Q: The target is a DUF3617 domain-containing protein from Brevundimonas: MRTIMIGLAMAVLATQAAAQNQTAGFFAFRGEGERGWEATCTLQRVGGRTLQREMTGPRDAQQVIAARSIIGGRCEFRASTTGPLTLEFDDTRFQCPFTSPPGTCGTVIAAGQSGAFDVRIRN

The starting nanobody, numbered sequentially along its chain, is: QLQLVESGGGLVQAGGSLRLSCTASGSGRPLGWFRQGPGKEREFVASIRWISGSTYYVDSVKGRFTISRDNAKNTLYLQMNSLKSEDTAVYYCAANNFFFLREGVHWGKGTRVTVSS

The predicted pose of the binder on its target:
Amino acid sequence: MRTIMIGLAMAVLATQAAAQNQTAGFFAFRGEGERGWEATCTLQRVGGRTLQREMTGPRDAQQVIAARSIIGGRCEFRASTTGPLTLEFDDTRFQCPFTSPPGTCGTVIAAGQSGAFDVRIRN
Amino acid sequence: QLQLVESGGGLVQAGGSLRLSCTASGSGRPLGWFRQGPGKEREFVASIRWISGSTYYVDSVKGRFTISRDNAKNTLYLQMNSLKSEDTAVYYCAANNFFFLREGVHWGKGTRVTVSS
């Protein structure tokens, strides 16, 4: 009985470890542009928690959204009316939402334009 | 609208050096170098992320080639040292474009590099 119970406890722990071995990653999303741009991400963490984070420019303002253990989410952004917004996304663990040269993941948003993308884990 | 101008190619002896430049006019960002050797498919060489500056290289050029950029001039560079005959190729600059134009990666016309023995 104890040997079976020890074996069951080990199997339960291994099962819990396997079930908690979800695909998750380090999220990083950066912006650079004229004063007045902004971006907001609503991120889902392993375990079901949701985070909401914002960034805005110019350079001396917060220009990065970063978080660990992210499994998904959505970002929205808007360029300043006075100039374009350059965006860069860390696609190590997440699908690149932009058309970009290999080894990169970024785009340029025209002045006054807005957009959004879903955060999706790479297969 | 987006135009890419590569320069700096030429004939060089093995062991020599060249510096390639690519300037983008318009809204795009030049982010990567590719090359196409005689009778080969175009292959990735190096890239740089515009904001973070993180670099990535194909294994065959690591330690010999250095990618860099000048954000103010919207210009991408490739410093090529210790050149070998297998580096002979047309080198292309690649850039992204505006998100809402739905155009893909843009390519320059290329600059030829010939490495002689």
């Amino acid at each position: 009985m104890r040997t079976i119970m020890i074996g069951l406890a080990m199997a339960v722990l291994a099962t819990q470890a396997a079930a908690q071995n979800q695909t998750a990653g380090f999220f990083a999303f950066r912006g650079e542009g004229e004063r007045g741009w902004e971006a907001t991400c609503t991120l889902q963490r392993v375990g079901g928690r949701t985070l909401q984070r914002e960034m805005t420019g110019p350079r001396d303002a917060q220009q990065v959204i970063a978080a660990r253990s992210i499994i998904g989410g959505r970002c929205e952004f808007r360029a300043s009316t006075t100039g374009p917004l350059t965006l860069e996304f860390d696609d190590t663990r997440f699908q690149c939402p932009f058309t970009s040269p290999p080894g990169t993941c970024g785009t340029v948003i025209a002045a006054g334009q807005s957009g959004a993308f879903d955060v999706r884990i790479r297969n | 609208q987006l135009q890419l101008v590569e320069s700096g190619g030429g004939l060089v002896q093995a062991g020599g050096s060249l510096r390639l430049s690519c300037t983008a006019s318009g809204s795009g960002r030049p982010l990567g170098w590719f090359r196409q050797g005689p009778g080969k498919e175009r292959e990735f060489v190096a890239s740089i992320r515009w904001i973070s500056g993180s670099t990535y290289y194909v294994d065959s050029v690591k330690g010999r080639f250095t990618i860099s950029r000048d954000n103010a001039k919207n210009t991408l560079y490739l410093q090529m040292n210790s050149l070998k005959s297998e580096d002979t190729a047309v080198y292309y600059c690649a850039a992204n474009n505006f998100f809402f134009l739905r155009e893909g990666v843009h390519w320059g016309k290329g600059t030829r590099v010939t490495v002689s023995s």

A: Every structure and change in binding described here is computed rather than measured.

Q: Is the nanobody with S52Q+E103D predicted to be the better binder?

A: Yes, predicted better, and it becomes the reference. Q52 keeps the backbone hydrogen bond to target E88 and trades serine's other bond there for packing against target R30. Binder position 103 has no stable contact either way, so Q52 is the likelier contributor, though neither substitution is tested alone.

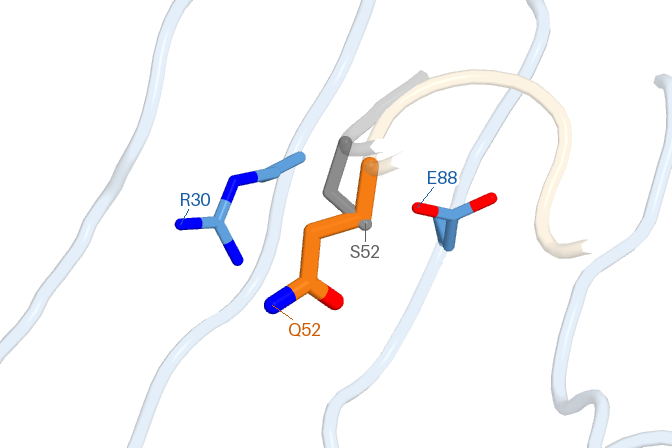
S52Q beside target R30 and E88, with the old side chain gray, the new one orange and target residues blue. The close-ups each come from a single predicted structure, whose polar contacts are dashed; the discussion ignores those that don't recur across predictions.

Q: Is R29W expected to bind the target worse?

A: Yes, far worse. Binder R29 hydrogen-bonds to target T86 and rests against V108, while the variant cannot be placed reliably. A bulky, rigid ring may not fit where flexible arginine does.

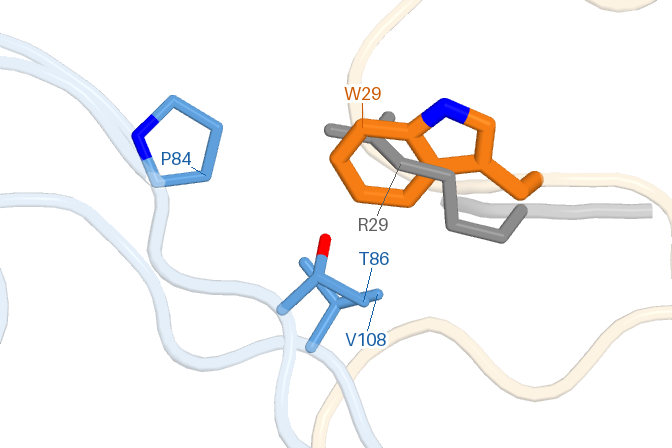
R29W with target P84, T86 and V108.

Q: Would S27T+R49Q be a predicted gain or loss?

A: A large loss, with no dependable bound structure. Binder S27 only grazes the target, whereas R49 forms a salt bridge with target D91 and hydrogen bonds to the F89 and G103 backbones. Losing that arginine is the likelier cause.

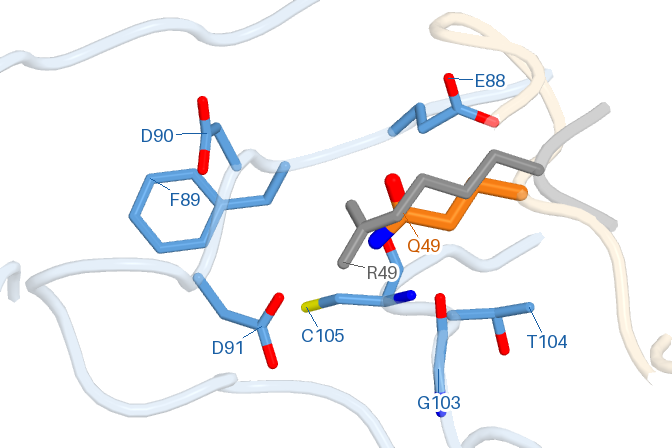
R49Q laid onto the reference pose, with target E88, F89, D91 and G103.

Q: Does N96E make a better binder in the predictions?

A: No, far worse. Binder N96 hydrogen-bonds to the backbone of target G106, and the variant finds no convincing placement. Glutamate is longer, charged and unable to donate a side-chain hydrogen bond, any of which could matter.

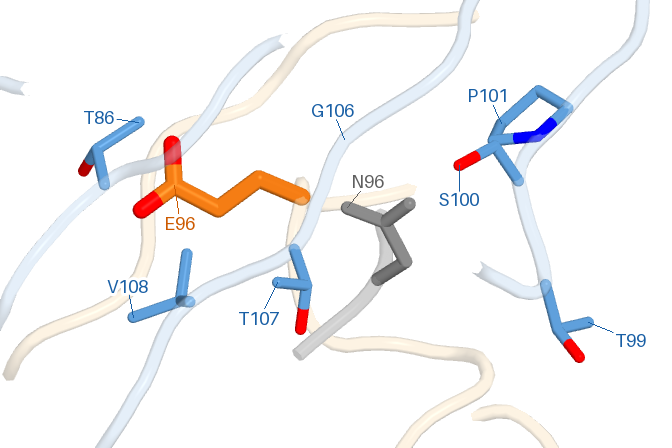
N96E with target T99, S100, G106 and T107.

Q: Is R49S expected to weaken binding?

A: Yes, it is predicted worse. Serine hydrogen-bonds to target E88 but gives up the D91 salt bridge, the bonds to the target backbone and the packing. Binder W50 gains contacts, apparently too little to replace arginine's reach and charge.

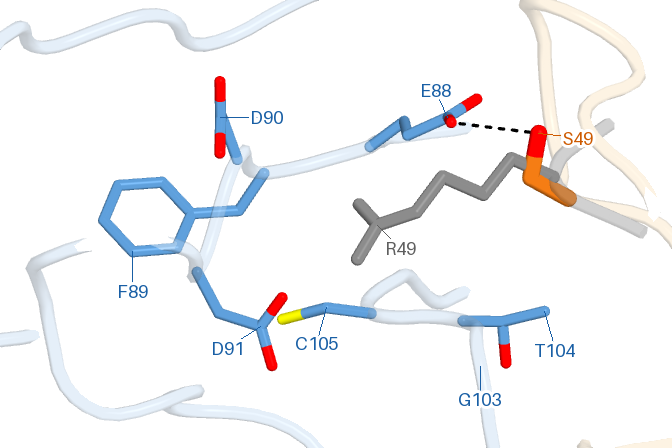
R49S with target E88, D91 and T104.

Q: Is S47L modelled as a gain or a loss?

A: A large loss. Binder S47 hydrogen-bonds to the backbone of target P102, and with leucine the complex is uncertain. Removing the hydroxyl while adding bulk probably disrupts the fit against this loop.

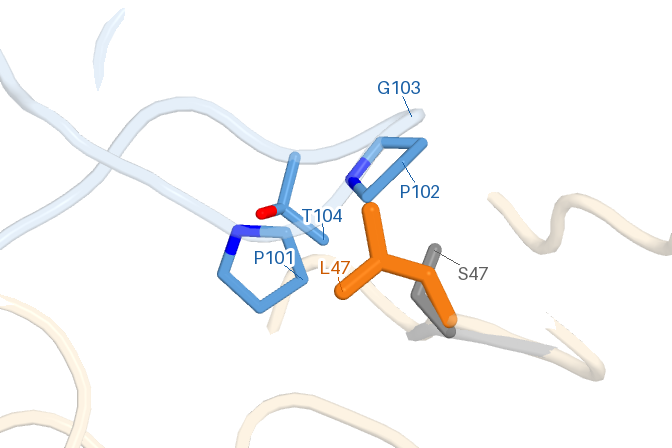
S47L laid onto the reference pose, with target P101 to T104.

Q: Is S27A+R49A predicted to bind better?

A: No, worse. A27 picks up contact with target A110, but A49 only brushes target E88 and T104 and has no salt bridge. This agrees with the other trials that remove binder R49.

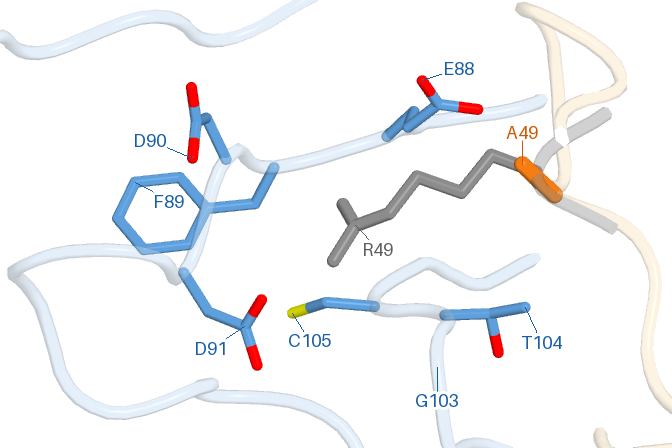
R49A with target E88, D91 and T104.

Q: Should we expect N97R+V105I to bind worse?

A: Yes, far worse, with no reliable placement. In the reference, N97 lightly touches target T107 and V108, and binder V105 sits against target S100 and P101. The larger replacements may crowd the interface, but their effects cannot be separated.

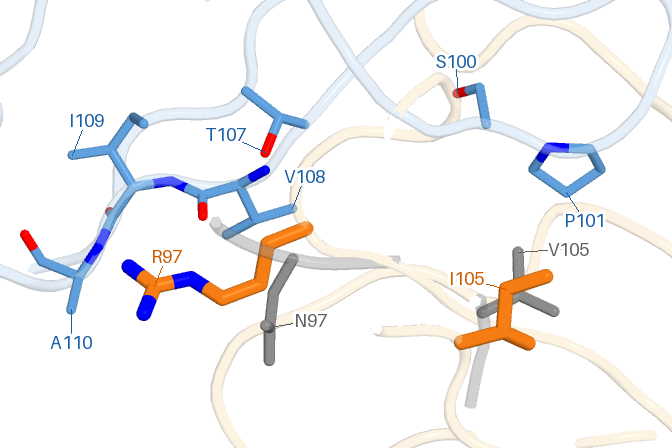
N97R+V105I laid onto the reference pose, with target S100, P101, T107 and V108.

Q: Would the binder's F98Y be a gain or a loss?

A: A predicted gain, and the new reference. Phenylalanine lies against target V108 and I109. Tyrosine keeps I109, adds the target's F77, F98, T107 and G115, and makes backbone hydrogen bonds with T107 and V108. It also bonds to the backbone of target A116, suggesting that the hydroxyl helps seat the ring.

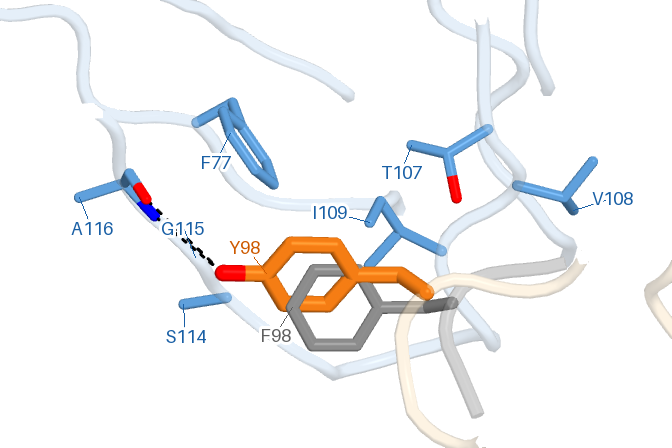
F98Y with target F77, T107, V108, I109, G115 and A116.

Q: Is W50L+F100H predicted to be the better binder?

A: Yes, predicted better, and both substitutions join the reference. L50 keeps tryptophan's contacts with target T86 and E88 and adds G106 and T107, perhaps because it fits more closely against the strands. H100 makes a backbone hydrogen bond to target Q113, where phenylalanine has no lasting contact. Either substitution could be responsible.

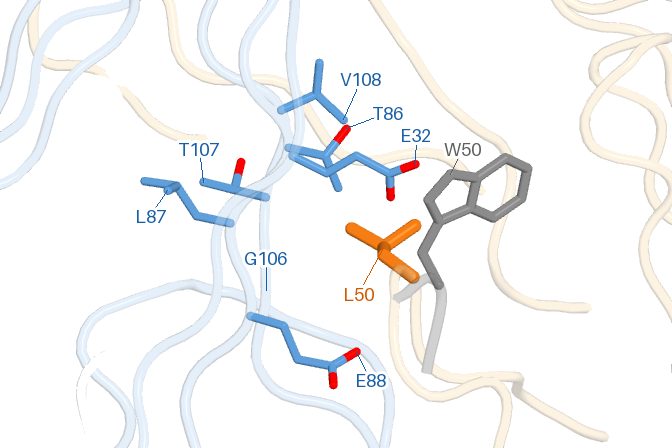
W50L with target T86, E88, G106 and T107.

Q: Is R29H expected to bind worse?

A: Yes, far worse. Both side chains touch target V108, so the local contacts do not explain it. Elsewhere, binder Y98 shifts from target F77 and T107 toward V108 and A110, which may indicate an indirect effect.

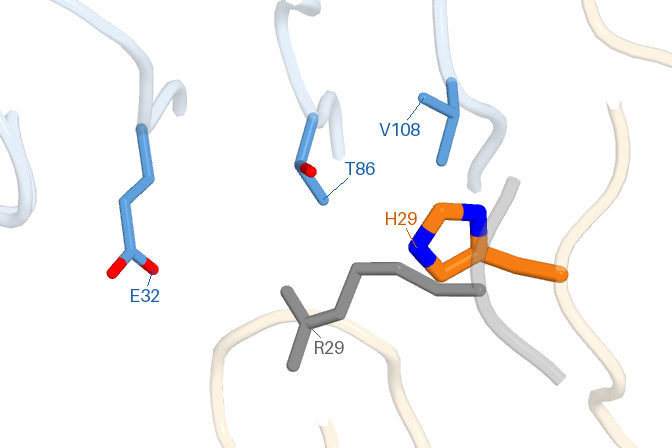
R29H with target E32, T86 and V108.

Q: Is I48S+Y98M a computed gain or loss?

A: A large loss. Binder position 48 only skims target T104 either way. M98 loses tyrosine's packing and its backbone pairing with target V108. The missing ring is a plausible cause, though I48S could also disturb the nanobody's fold.

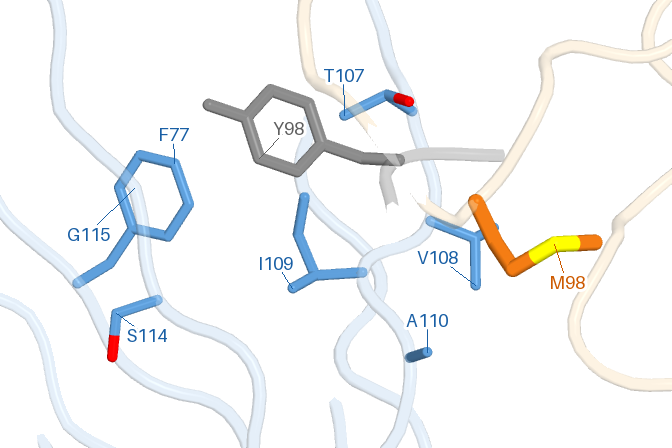
Y98M with target F77, T107, V108 and I109.

Q: Is R29L+Y98W predicted to improve binding?

A: No, predicted comparable, so the reference stays. L29 rests against target T86 and V108. W98 retains tyrosine's contacts and adds the target's F98 and A116. Another large aromatic seems acceptable here, although the substitutions could offset each other.

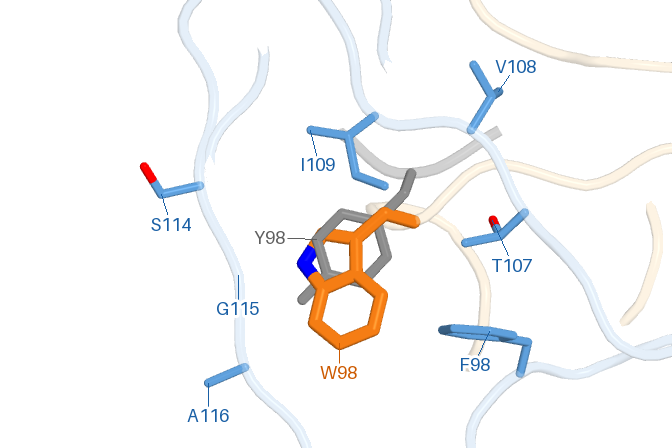
Y98W with target F98, T107, I109 and A116.

Q: Does Y98N+H100F bind worse in the predictions?

A: Yes, worse. N98 makes only glancing contact and loses the backbone pairing with target V108. F100 leans on target Q113 without the hydrogen bond. Both losses may contribute.

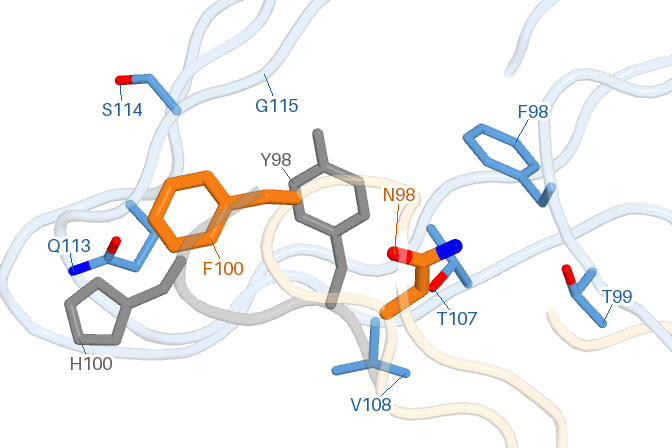
Y98N+H100F with target T107, V108 and Q113.

Q: Would L31N+L50G be a gain or a loss?

A: A large predicted loss, leaving no trustworthy complex. Binder L31 covers target P101 and T104, while binder L50 covers target T86, G106 and T107. A polar amide and a glycine presumably cannot replace that nonpolar packing.

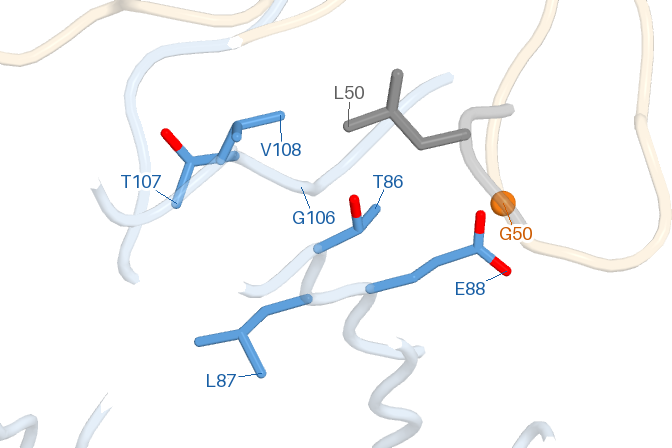
L50G laid onto the reference pose, with target T86, G106 and T107.

Q: Is I51W+N96R modelled as the better binder?

A: No, far worse, and its placement is uncertain. Binder I51 nestles among target R30, G31, Q62, T86 and E88, and binder N96 hydrogen-bonds to target T99, S100 and G106. Either site may lack room for a much larger side chain.

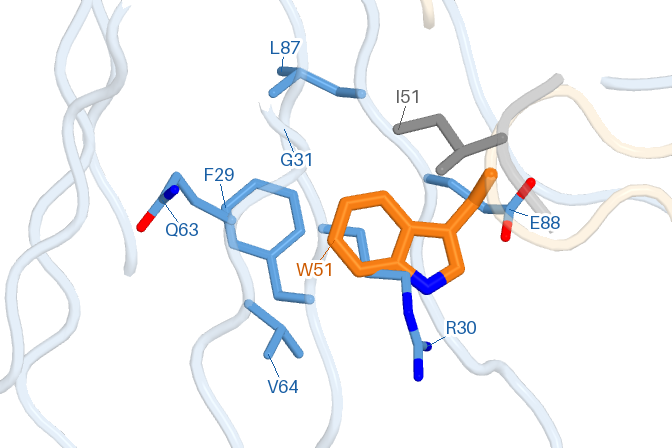
I51W laid onto the reference pose, with target R30, G31 and E88.

Q: Is Q52S+Y98F expected to bind worse?

A: Yes, far worse. S52 still bonds to target E88 but loses R30. Binder F98 keeps the backbone pairing with target V108 but loses the packing against F77, T107, I109 and G115. Both restore starting residues, so this agrees with the earlier gains without showing each one's share.

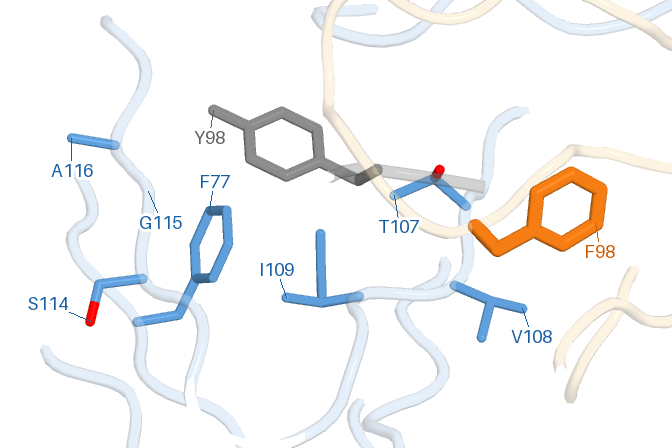
Y98F with target F77, V108, I109 and G115.

Q: Which design is best overall?

A: The one carrying W50L+S52Q+F98Y+F100H+E103D, predicted to bind far better than the start, with a confidently modelled interface: QLQLVESGGGLVQAGGSLRLSCTASGSGRPLGWFRQGPGKEREFVASIRLIQGSTYYVDSVKGRFTISRDNAKNTLYLQMNSLKSEDTAVYYCAANNYFHLRDGVHWGKGTRVTVSS

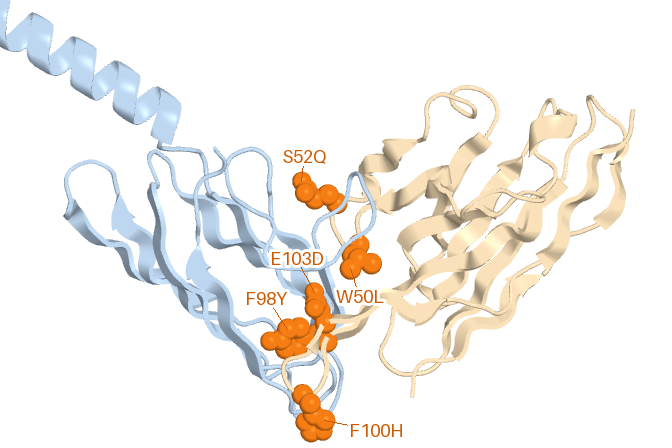
The final complex, with the target pale blue, the binder pale orange and side chains that differ from the start as orange spheres.

Q: What does this target want from a binder?

A: The predictions favor backbone hydrogen bonds to the target's strands at E88 and V108, with close packing around each. Near E88, they favor a long, positive R49 on the binder to reach target D91, aliphatic L50 and I51, and a polar Q52 spanning target R30 and E88. Near V108, they favor a large aromatic at binder position 98. Tyrosine is the only gain isolated by a single substitution, and tryptophan appears tolerated.

Along the target loop from T99 to T104, they favor the binder's small hydrogen-bonding S47 and N96 and nonpolar L31. Binder H100 and D103 bond to target Q113 and T99 respectively, though their individual value is unresolved.

The predictions disfavor shortening binder R49, putting tryptophan or histidine at 29, and enlarging 47 or 96. Paired substitutions also argue, less directly, against removing the ring at 98, stripping the leucines at 31 and 50, or adding bulk at 51.